User: A tryptophan sits on a strand of this target, an ATP-binding protein from an unclassified Nostoc, in the middle of the site where a 75-residue minibinder lies. How do replacements in the binder affect the pairing?

Target sequence: MVVHDYLSYSLSEINSALKRSGRLDWKIPIFPPDESERTDLFKHYLAKIDFAQIINFEILADKSSRFTSSDIELVCREVRNAILLEEISSSLTTSDIITYINNLQDGGLTLNEEQVKEFLEECKRLTVKNPKLETLKLEWGLA

Starting binder: DDDDDDEELKELIAEILNKPYSSEEKIELLAELLAEFFDDDISFTAYVPSKNDGSPKPIEIHIKKDDGDWKFTFQ

Co-folded model of the target and the binder:
Amino acid sequence: MVVHDYLSYSLSEINSALKRSGRLDWKIPIFPPDESERTDLFKHYLAKIDFAQIINFEILADKSSRFTSSDIELVCREVRNAILLEEISSSLTTSDIITYINNLQDGGLTLNEEQVKEFLEECKRLTVKNPKLETLKLEWGLA
Amino acid sequence: DDDDDDEELKELIAEILNKPYSSEEKIELLAELLAEFFDDDISFTAYVPSKNDGSPKPIEIHIKKDDGDWKFTFQ
Repeated sequence: MVVHDYLSYSLSEINSALKRSGRLDWKIPIFPPDESERTDLFKHYLAKIDFAQIINFEILADKSSRFTSSDIELVCREVRNAILLEEISSSLTTSDIITYINNLQDGGLTLNEEQVKEFLEECKRLTVKNPKLETLKLEWGLA
Repeated sequence: DDDDDDEELKELIAEILNKPYSSEEKIELLAELLAEFFDDDISFTAYVPSKNDGSPKPIEIHIKKDDGDWKFTFQ
């Protein structure tokens, strides 16, 4: 992955070389993905499946509130594995994938509301702000 | 001064954090960005929510310049 393909700035426009070594003291929070990010993550992890029906990825994102990117990857891997093992067909629907989402939630393997609130509260003390913080606060009902 | 350079780097970090990518992809992009900014070994700490209690779980990323290439390790 080449970072300059992902930035709005060209790296060649950065005119300072920082001569620091050792440890950057900045604390960088990685927030769980918001709904738009979850939509794109589902599209990404399910991209190689040739679905017979149109999958509504926005609904998958809506049903996966508080999922981390690892949770989404796991759900999608479970779907791919089930197809490979012929336990389900690639003609599955959006509702079939939601079943995998619900199973992960019901198994207690995802963040609950209290855990997300704790992370956001602790992240207020971190030095590098994440621009998604306000979007996530609204999504999760926090101030 | 150092504050101006720090703010430029912080803006690029925020841009990466704002992309619709996985935590692993964001961490890799951060490591590549920092490798471009610094001319020697560096490390940084990213924080993800702990599944146990939601507290920030640190992930230390070590960036090494070895044989003219960059190597990343995670702890």

Expert: That tryptophan is the target's Trp26. The binder's first strand pairs with the target's backbone nearby, and its two helices lie alongside. Each trial alters the parent sequence, meaning the best binder so far. All structures and outcomes here come from computer models of the complex, not from measurements.

User: Is affinity predicted to rise with glutamate 32 to methionine plus proline 49 to lysine?

Expert: No, it is predicted to fall. In the parent, Glu32 on the second helix touches the target's Val3, and Pro49 on the first strand nestles against the target's Pro32, Leu111 and Phe119. The variant cannot be placed reliably. A charge in that nonpolar patch is a plausible cause, though either replacement could be responsible.

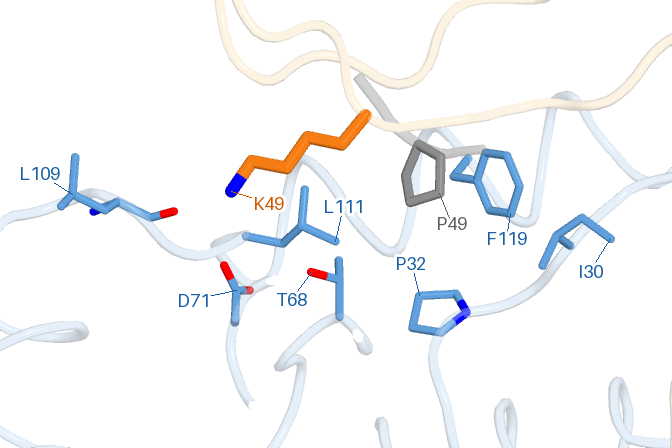
Proline 49 to lysine, overlaid on the parent's pose near the target's Pro32, Leu111 and Phe119, with the old side chain gray, the new one orange and target residues blue. In every panel, a dashed line is a polar contact in that particular model; the text counts only contacts that most of the models share.

User: Would the binder bind better or worse after glutamate 8 to leucine?

Expert: Neither, it is predicted to be similar. On the first helix, Glu8 only grazes the target's Glu13, Ile14 and Ser16. Leucine reaches the target's Tyr9, but this nonpolar contact apparently adds little.

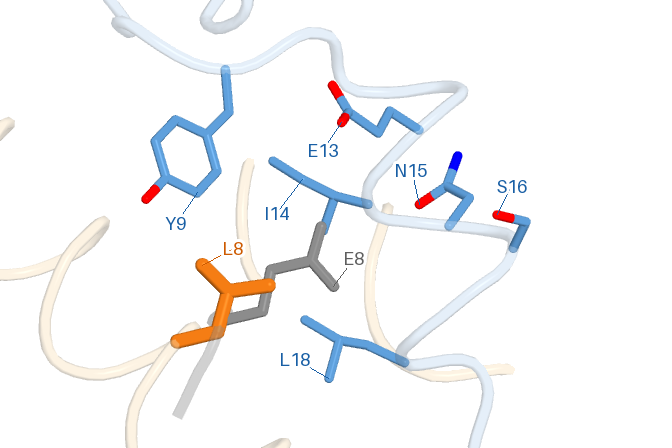
Glutamate 8 to leucine, with the target's Tyr9, Glu13, Ile14 and Ser16.

User: Would leucine 33 to phenylalanine with glutamate 36 to aspartate hurt binding?

Expert: No, the models suggest no real effect. Both sit on the second helix. Leu33 merely brushes the target's Leu7 and Leu11, while phenylalanine rests on them and on Val3, Tyr9 and Ile14. Either acid at 36 touches the target's Leu11. Losses elsewhere, including binder Phe44 against target Leu24, may offset the extra packing.

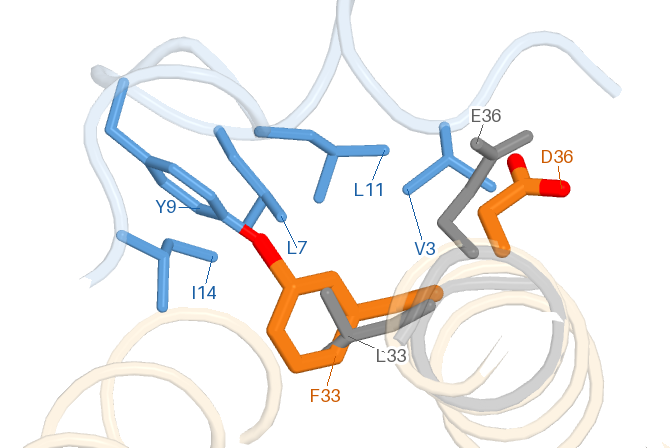
Leucine 33 to phenylalanine and glutamate 36 to aspartate, with the target's Val3, Leu7, Tyr9, Leu11 and Ile14.

User: Is leucine 33 to phenylalanine alone a help, a hindrance or neither?

Expert: Neither, by prediction. This time the ring makes no lasting contact with the target, so its packing in the previous trial looks undependable.

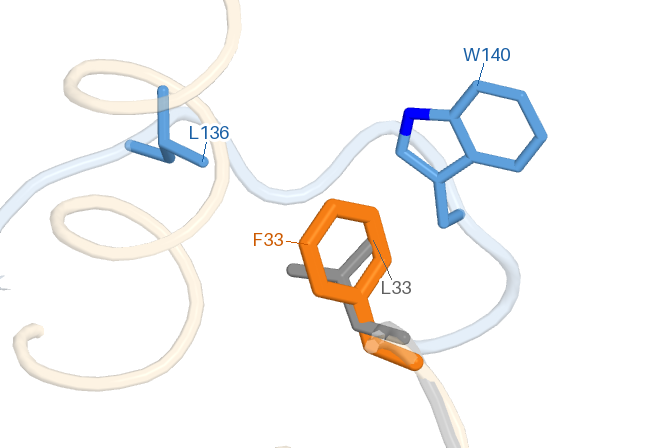
Leucine 33 to phenylalanine, with the old binder overlaid on the new pose and the target's Leu136 and Trp140.

User: Do tyrosine 21 to leucine and leucine 29 to phenylalanine enhance affinity?

Expert: No, predicted affinity is comparable. In the loop between the helices, Tyr21 skims the target's Leu41, whereas leucine meets its Tyr6 and makes a backbone hydrogen bond to its Ser69. On the second helix, Phe29 keeps leucine's contact with the target's Tyr6 and adds Met1 and Val3. Those lie at the chain's end, which may be a poor anchor.

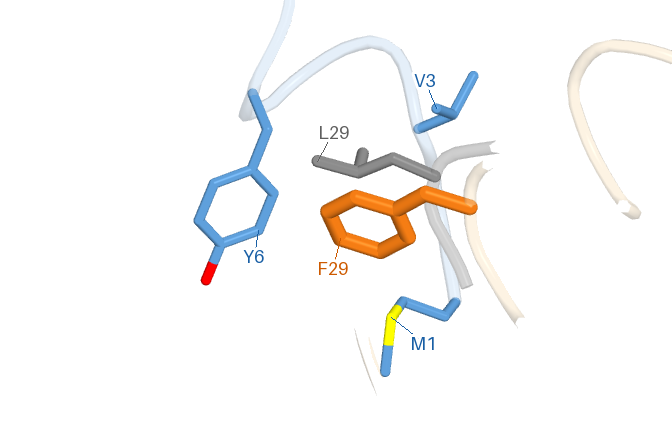
Leucine 29 to phenylalanine, with the target's Met1, Val3 and Tyr6.

User: Is binding better or worse after isoleucine 42 to serine?

Expert: Better, the prediction says. Ile42 on the first strand leans on the target's Leu24, while serine hardly reaches its Gly22. Some backbone hydrogen bonds go, but binder Phe44 gains target Trp26, binder Phe38 gains Gly22, and binder Leu30 gains Ile28. A smaller side chain may let its neighbours settle closer. Ser42 joins the parent sequence.

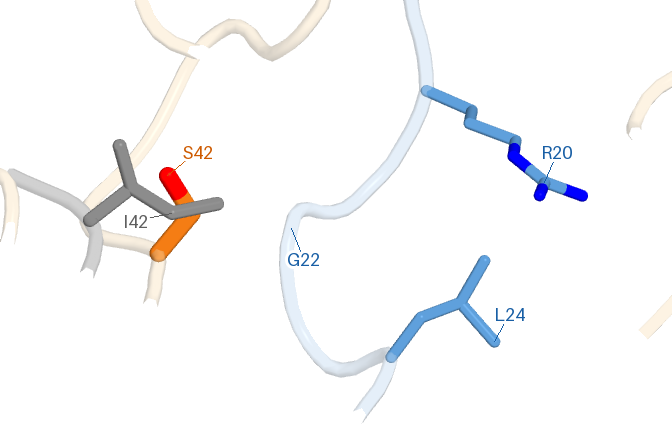
Isoleucine 42 to serine, with the target's Arg20, Gly22 and Leu24.

User: Would phenylalanine 37 to leucine hurt?

Expert: No, the computed result is much the same. Late in the second helix, Phe37 contacts the target's Leu18, and leucine adds its Leu11 and Ile14. Meanwhile binder Asp39 loses its salt bridge to target Lys19. Either hydrophobic side chain seems acceptable.

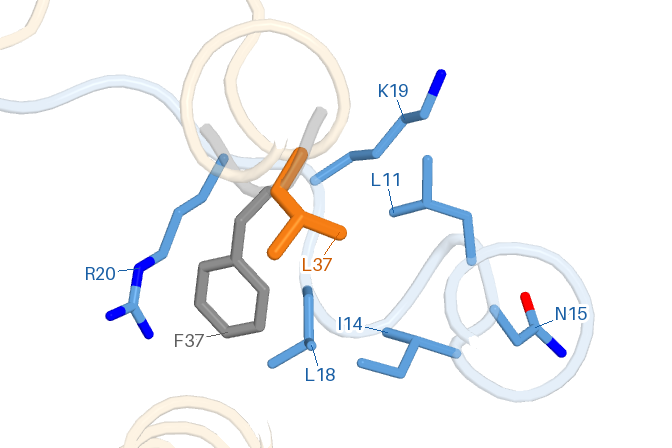
Phenylalanine 37 to leucine, with the target's Leu11, Ile14 and Leu18.

User: What is your verdict on leucine 17 to lysine with aspartate 39 to glutamate?

Expert: A large predicted hindrance. Leu17 on the first helix packs against the target's Ile28, Asn130 and Pro131, and lysine trades this for a hydrogen bond to the backbone of target Pro29. In the loop before the first strand, Glu39 gives up aspartate's salt bridge to target Lys19 for a backbone bond with Arg20. Lost hydrophobic packing and lost charge pairing could both contribute.

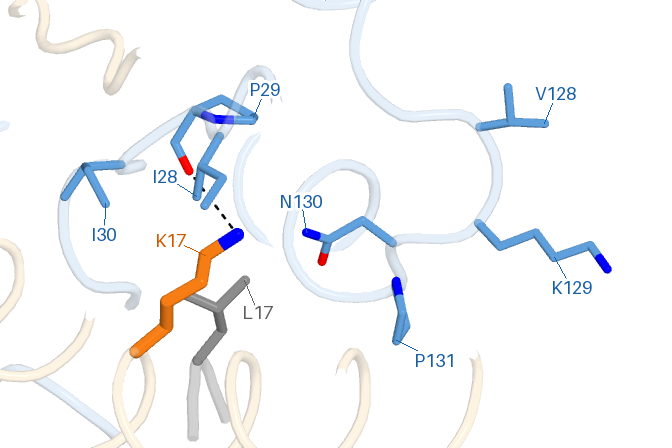
Leucine 17 to lysine, with the target's Ile28, Pro29, Asn130 and Pro131.

User: Does serine 22 to isoleucine with tyrosine 47 to phenylalanine enhance affinity?

Expert: Yes, modelled affinity is enhanced. Loop residue Ser22 lightly touches the target's Leu41, Tyr45 and Ser69, while isoleucine has no stable partner. On the first strand, Phe47 keeps tyrosine's packing on target Lys27 and its backbone bonds to Ile28 and Ile30, but leaves Leu126. The binder shifts, bringing its Leu9 onto target Arg20 and its Lys10 onto Ile28. That repositioning may be the benefit, though neither replacement can be credited alone. Both are carried forward.

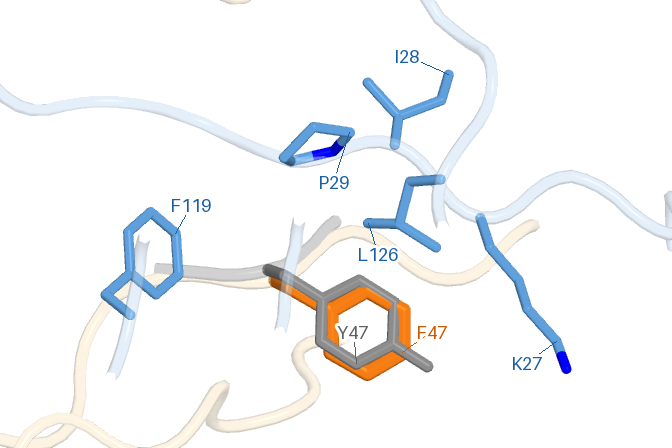
Tyrosine 47 to phenylalanine, with the target's Lys27, Ile28 and Leu126.

User: Would binding be better or worse after tyrosine 21 to leucine with alanine 46 to glycine?

Expert: It is predicted to be better. In this parent, Tyr21 touches the target's His44, and leucine fits against Asp40 and Leu41 as well. On the first strand, glycine gives up alanine's contact with target Ile30 and only skirts Ile28. Leucine's broader packing may help, but its earlier pairing was neutral, so the shifted pose or the glycine could matter too. Both enter the parent sequence.

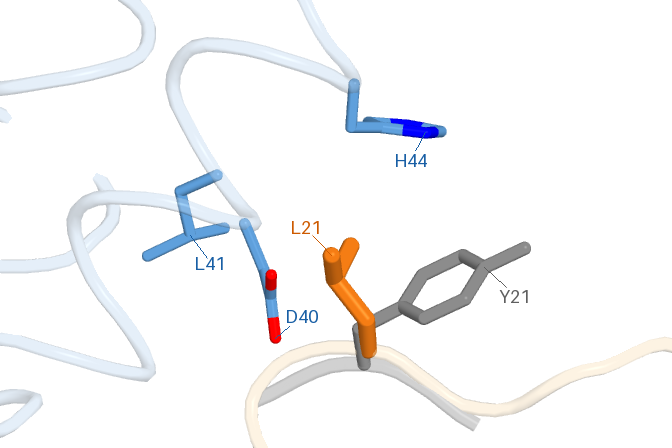
Tyrosine 21 to leucine, with the target's Asp40, Leu41 and His44.

User: Would serine 43 to lysine hurt how the binder sticks?

Expert: Yes, it is predicted to hurt badly. Ser43 on the first strand makes backbone hydrogen bonds with the target's Gly22 and Leu24. Lysine loses them and lies against the target's Arg23, where like charges probably repel.

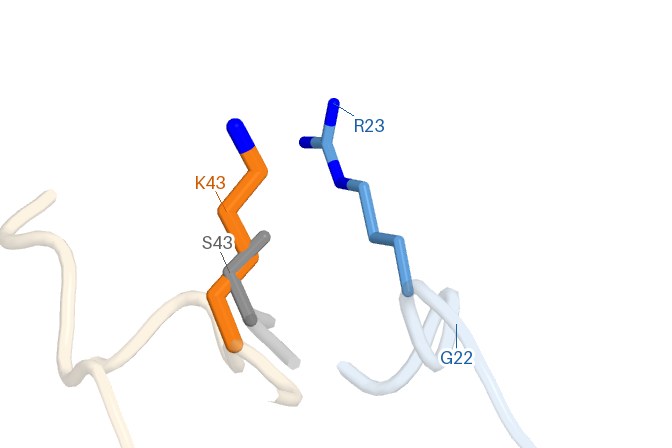
Serine 43 to lysine, with the target's Gly22 and Arg23.

User: Are glycine 46 to alanine and serine 55 to lysine together a help or a hindrance?

Expert: A hindrance, in the models. Alanine regains the target's Ile30. On the second strand, Ser55 grazes the target's Glu118 and Phe119, and lysine grazes only Glu118, forming no salt bridge. The binder moves, and its Leu9 and Lys10 lose their contacts with target Arg20 and Ile28. This fits a preference for glycine at 46 without isolating it.

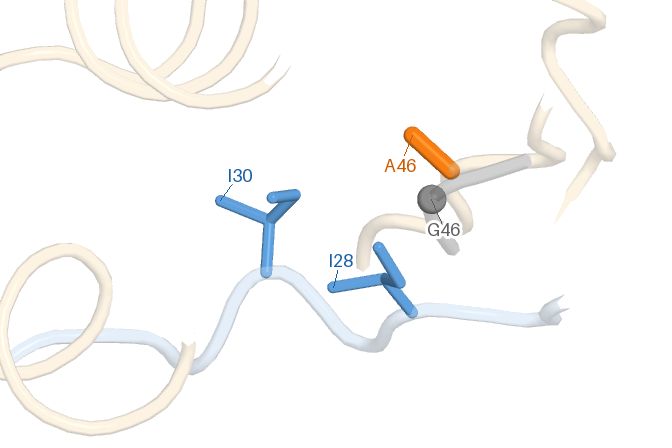
Glycine 46 to alanine, with the target's Ile28 and Ile30.

User: Does lysine 51 to proline enhance affinity?

Expert: No, predicted affinity is greatly diminished. From the loop between the strands, Lys51 forms a salt bridge with the target's Asp71, hydrogen-bonds to the backbone of its Leu109 and lies along its Leu111. Proline keeps only the backbone bond to target Gln115, and binder Gly54 loses its bond with target Phe119. Lysine's reach and charge both appear to matter.

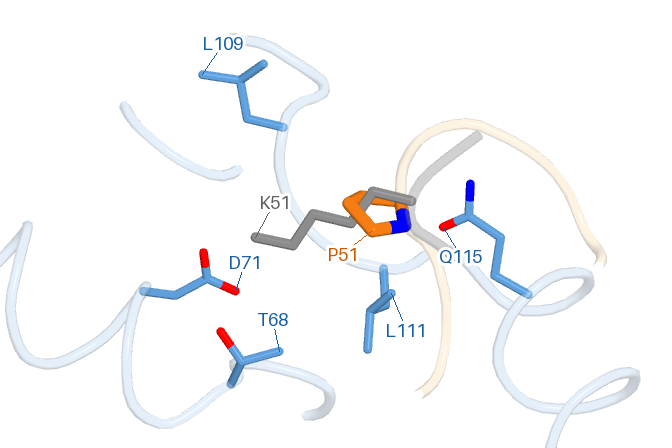
Lysine 51 to proline, with the target's Asp71, Leu109, Leu111 and Gln115.

User: Is binding better or worse after lysine 26 to tryptophan?

Expert: Worse, according to the prediction. Lys26 on the second helix has no consistent contact in this parent. Tryptophan reaches the target's Val3, but binder Ala14 and Leu17 come off target Ile28. The bulky ring may buy a peripheral contact at the cost of central ones.

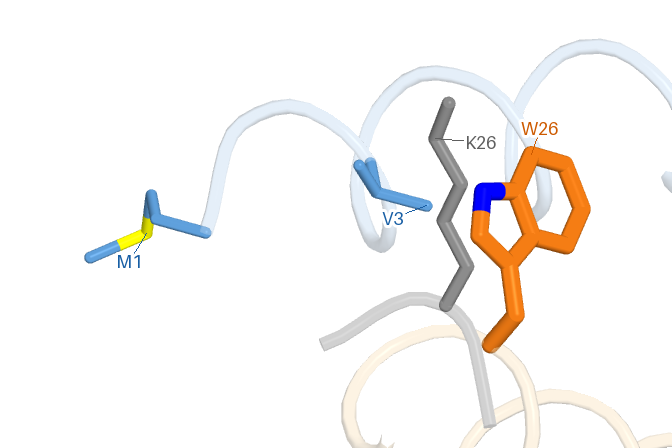
Lysine 26 to tryptophan, with the target's Met1 and Val3.

User: Would valine 48 to tyrosine hurt?

Expert: No, little effect is expected. Either side chain on the first strand rests on the target's Ile30. Binder Ala14 and Leu17 again leave target Ile28, but new contacts, such as binder Asn18 with target Ile30, may compensate.

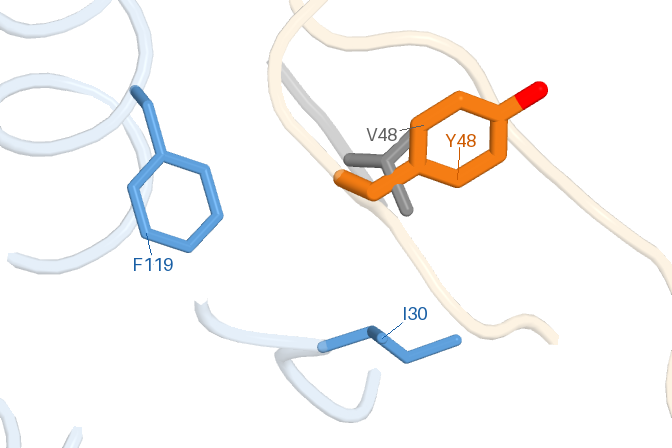
Valine 48 to tyrosine, with the target's Ile30 and Phe119.

User: What is the verdict on isoleucine 27 to valine with serine 43 to lysine?

Expert: A severe hindrance, as computed. Neither residue at 27, on the second helix, holds onto the target. Lys43 now retains serine's backbone bonds but again presses on the target's Arg23. Since lysine alone is also very costly, its placement beside that arginine is a likelier cause than broken strand pairing.

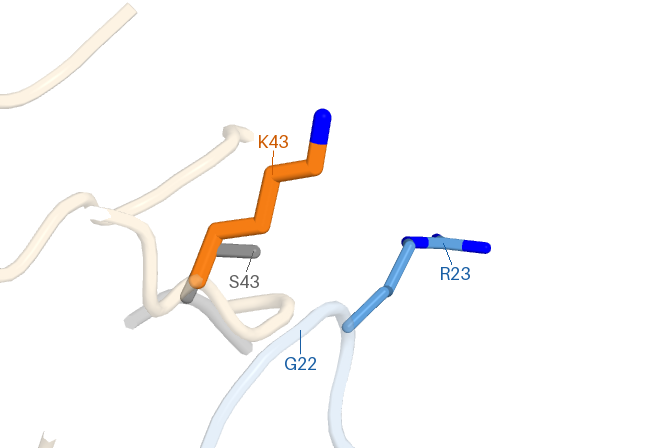
Serine 43 to lysine in the paired variant, with the target's Gly22 and Arg23.

User: Do aspartate 2 to glutamate and alanine 14 to isoleucine enhance affinity?

Expert: No, modelled affinity is diminished. Neither acid at the binder's tip engages the target. On the first helix, Ala14 touches the target's Ile28, and isoleucine adds Pro29 and Asn130. However, binder Leu17 loses target Ile28, and binder Glu36 loses target Ser16. Crowding by isoleucine is plausible, though not isolated.

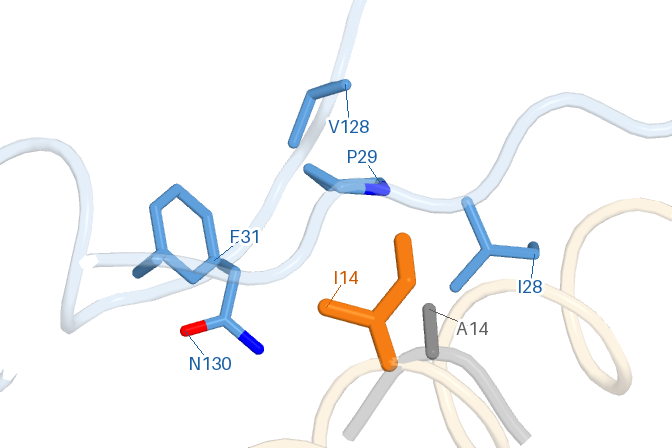
Alanine 14 to isoleucine, with the target's Ile28, Pro29 and Asn130.

User: Which design comes out best?

Expert: The parent sequence carrying tyrosine 21 to leucine, serine 22 to isoleucine, isoleucine 42 to serine, alanine 46 to glycine and tyrosine 47 to phenylalanine. It is predicted to bind far better than the start, with a confidently modelled interface.

Final binder: DDDDDDEELKELIAEILNKPLISEEKIELLAELLAEFFDDDSSFTGFVPSKNDGSPKPIEIHIKKDDGDWKFTFQ

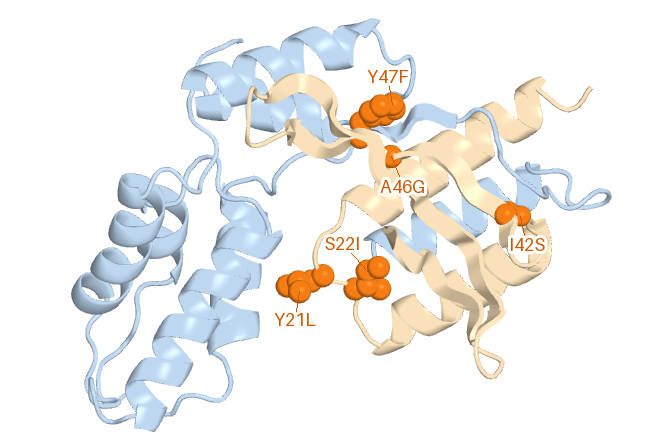
The whole final complex, with the target pale blue, the binder pale orange and side chains that differ from the start as orange spheres.

User: What does this target want from a binder?

Expert: The predictions favor a strand that pairs, through binder positions 43, 45 and 47, with the target's backbone from Gly22 to Ile30. Nonpolar binder residues Leu9, Ile13, Leu17, Phe38 and Phe44 cover the target's Trp26 and Ile28. Further along, binder Pro49 fits against target Pro32, Leu111 and Phe119, and binder Lys51 supplies a long, positive side chain for target Asp71.

Small residues are favored at binder positions 42 and 43, and more tentatively at 14 and 46. Leu21, Ile22 and Phe47 have support only as members of pairs, while 33, 37 and 48 tolerate aliphatic or aromatic side chains.

The models argue against lysine at 43 beside the target's Arg23, proline at 51, tryptophan at 26 and, less certainly, lysine at the nonpolar positions 17 and 49. Extra bulk aimed at the target's amino terminus brings no predicted gain.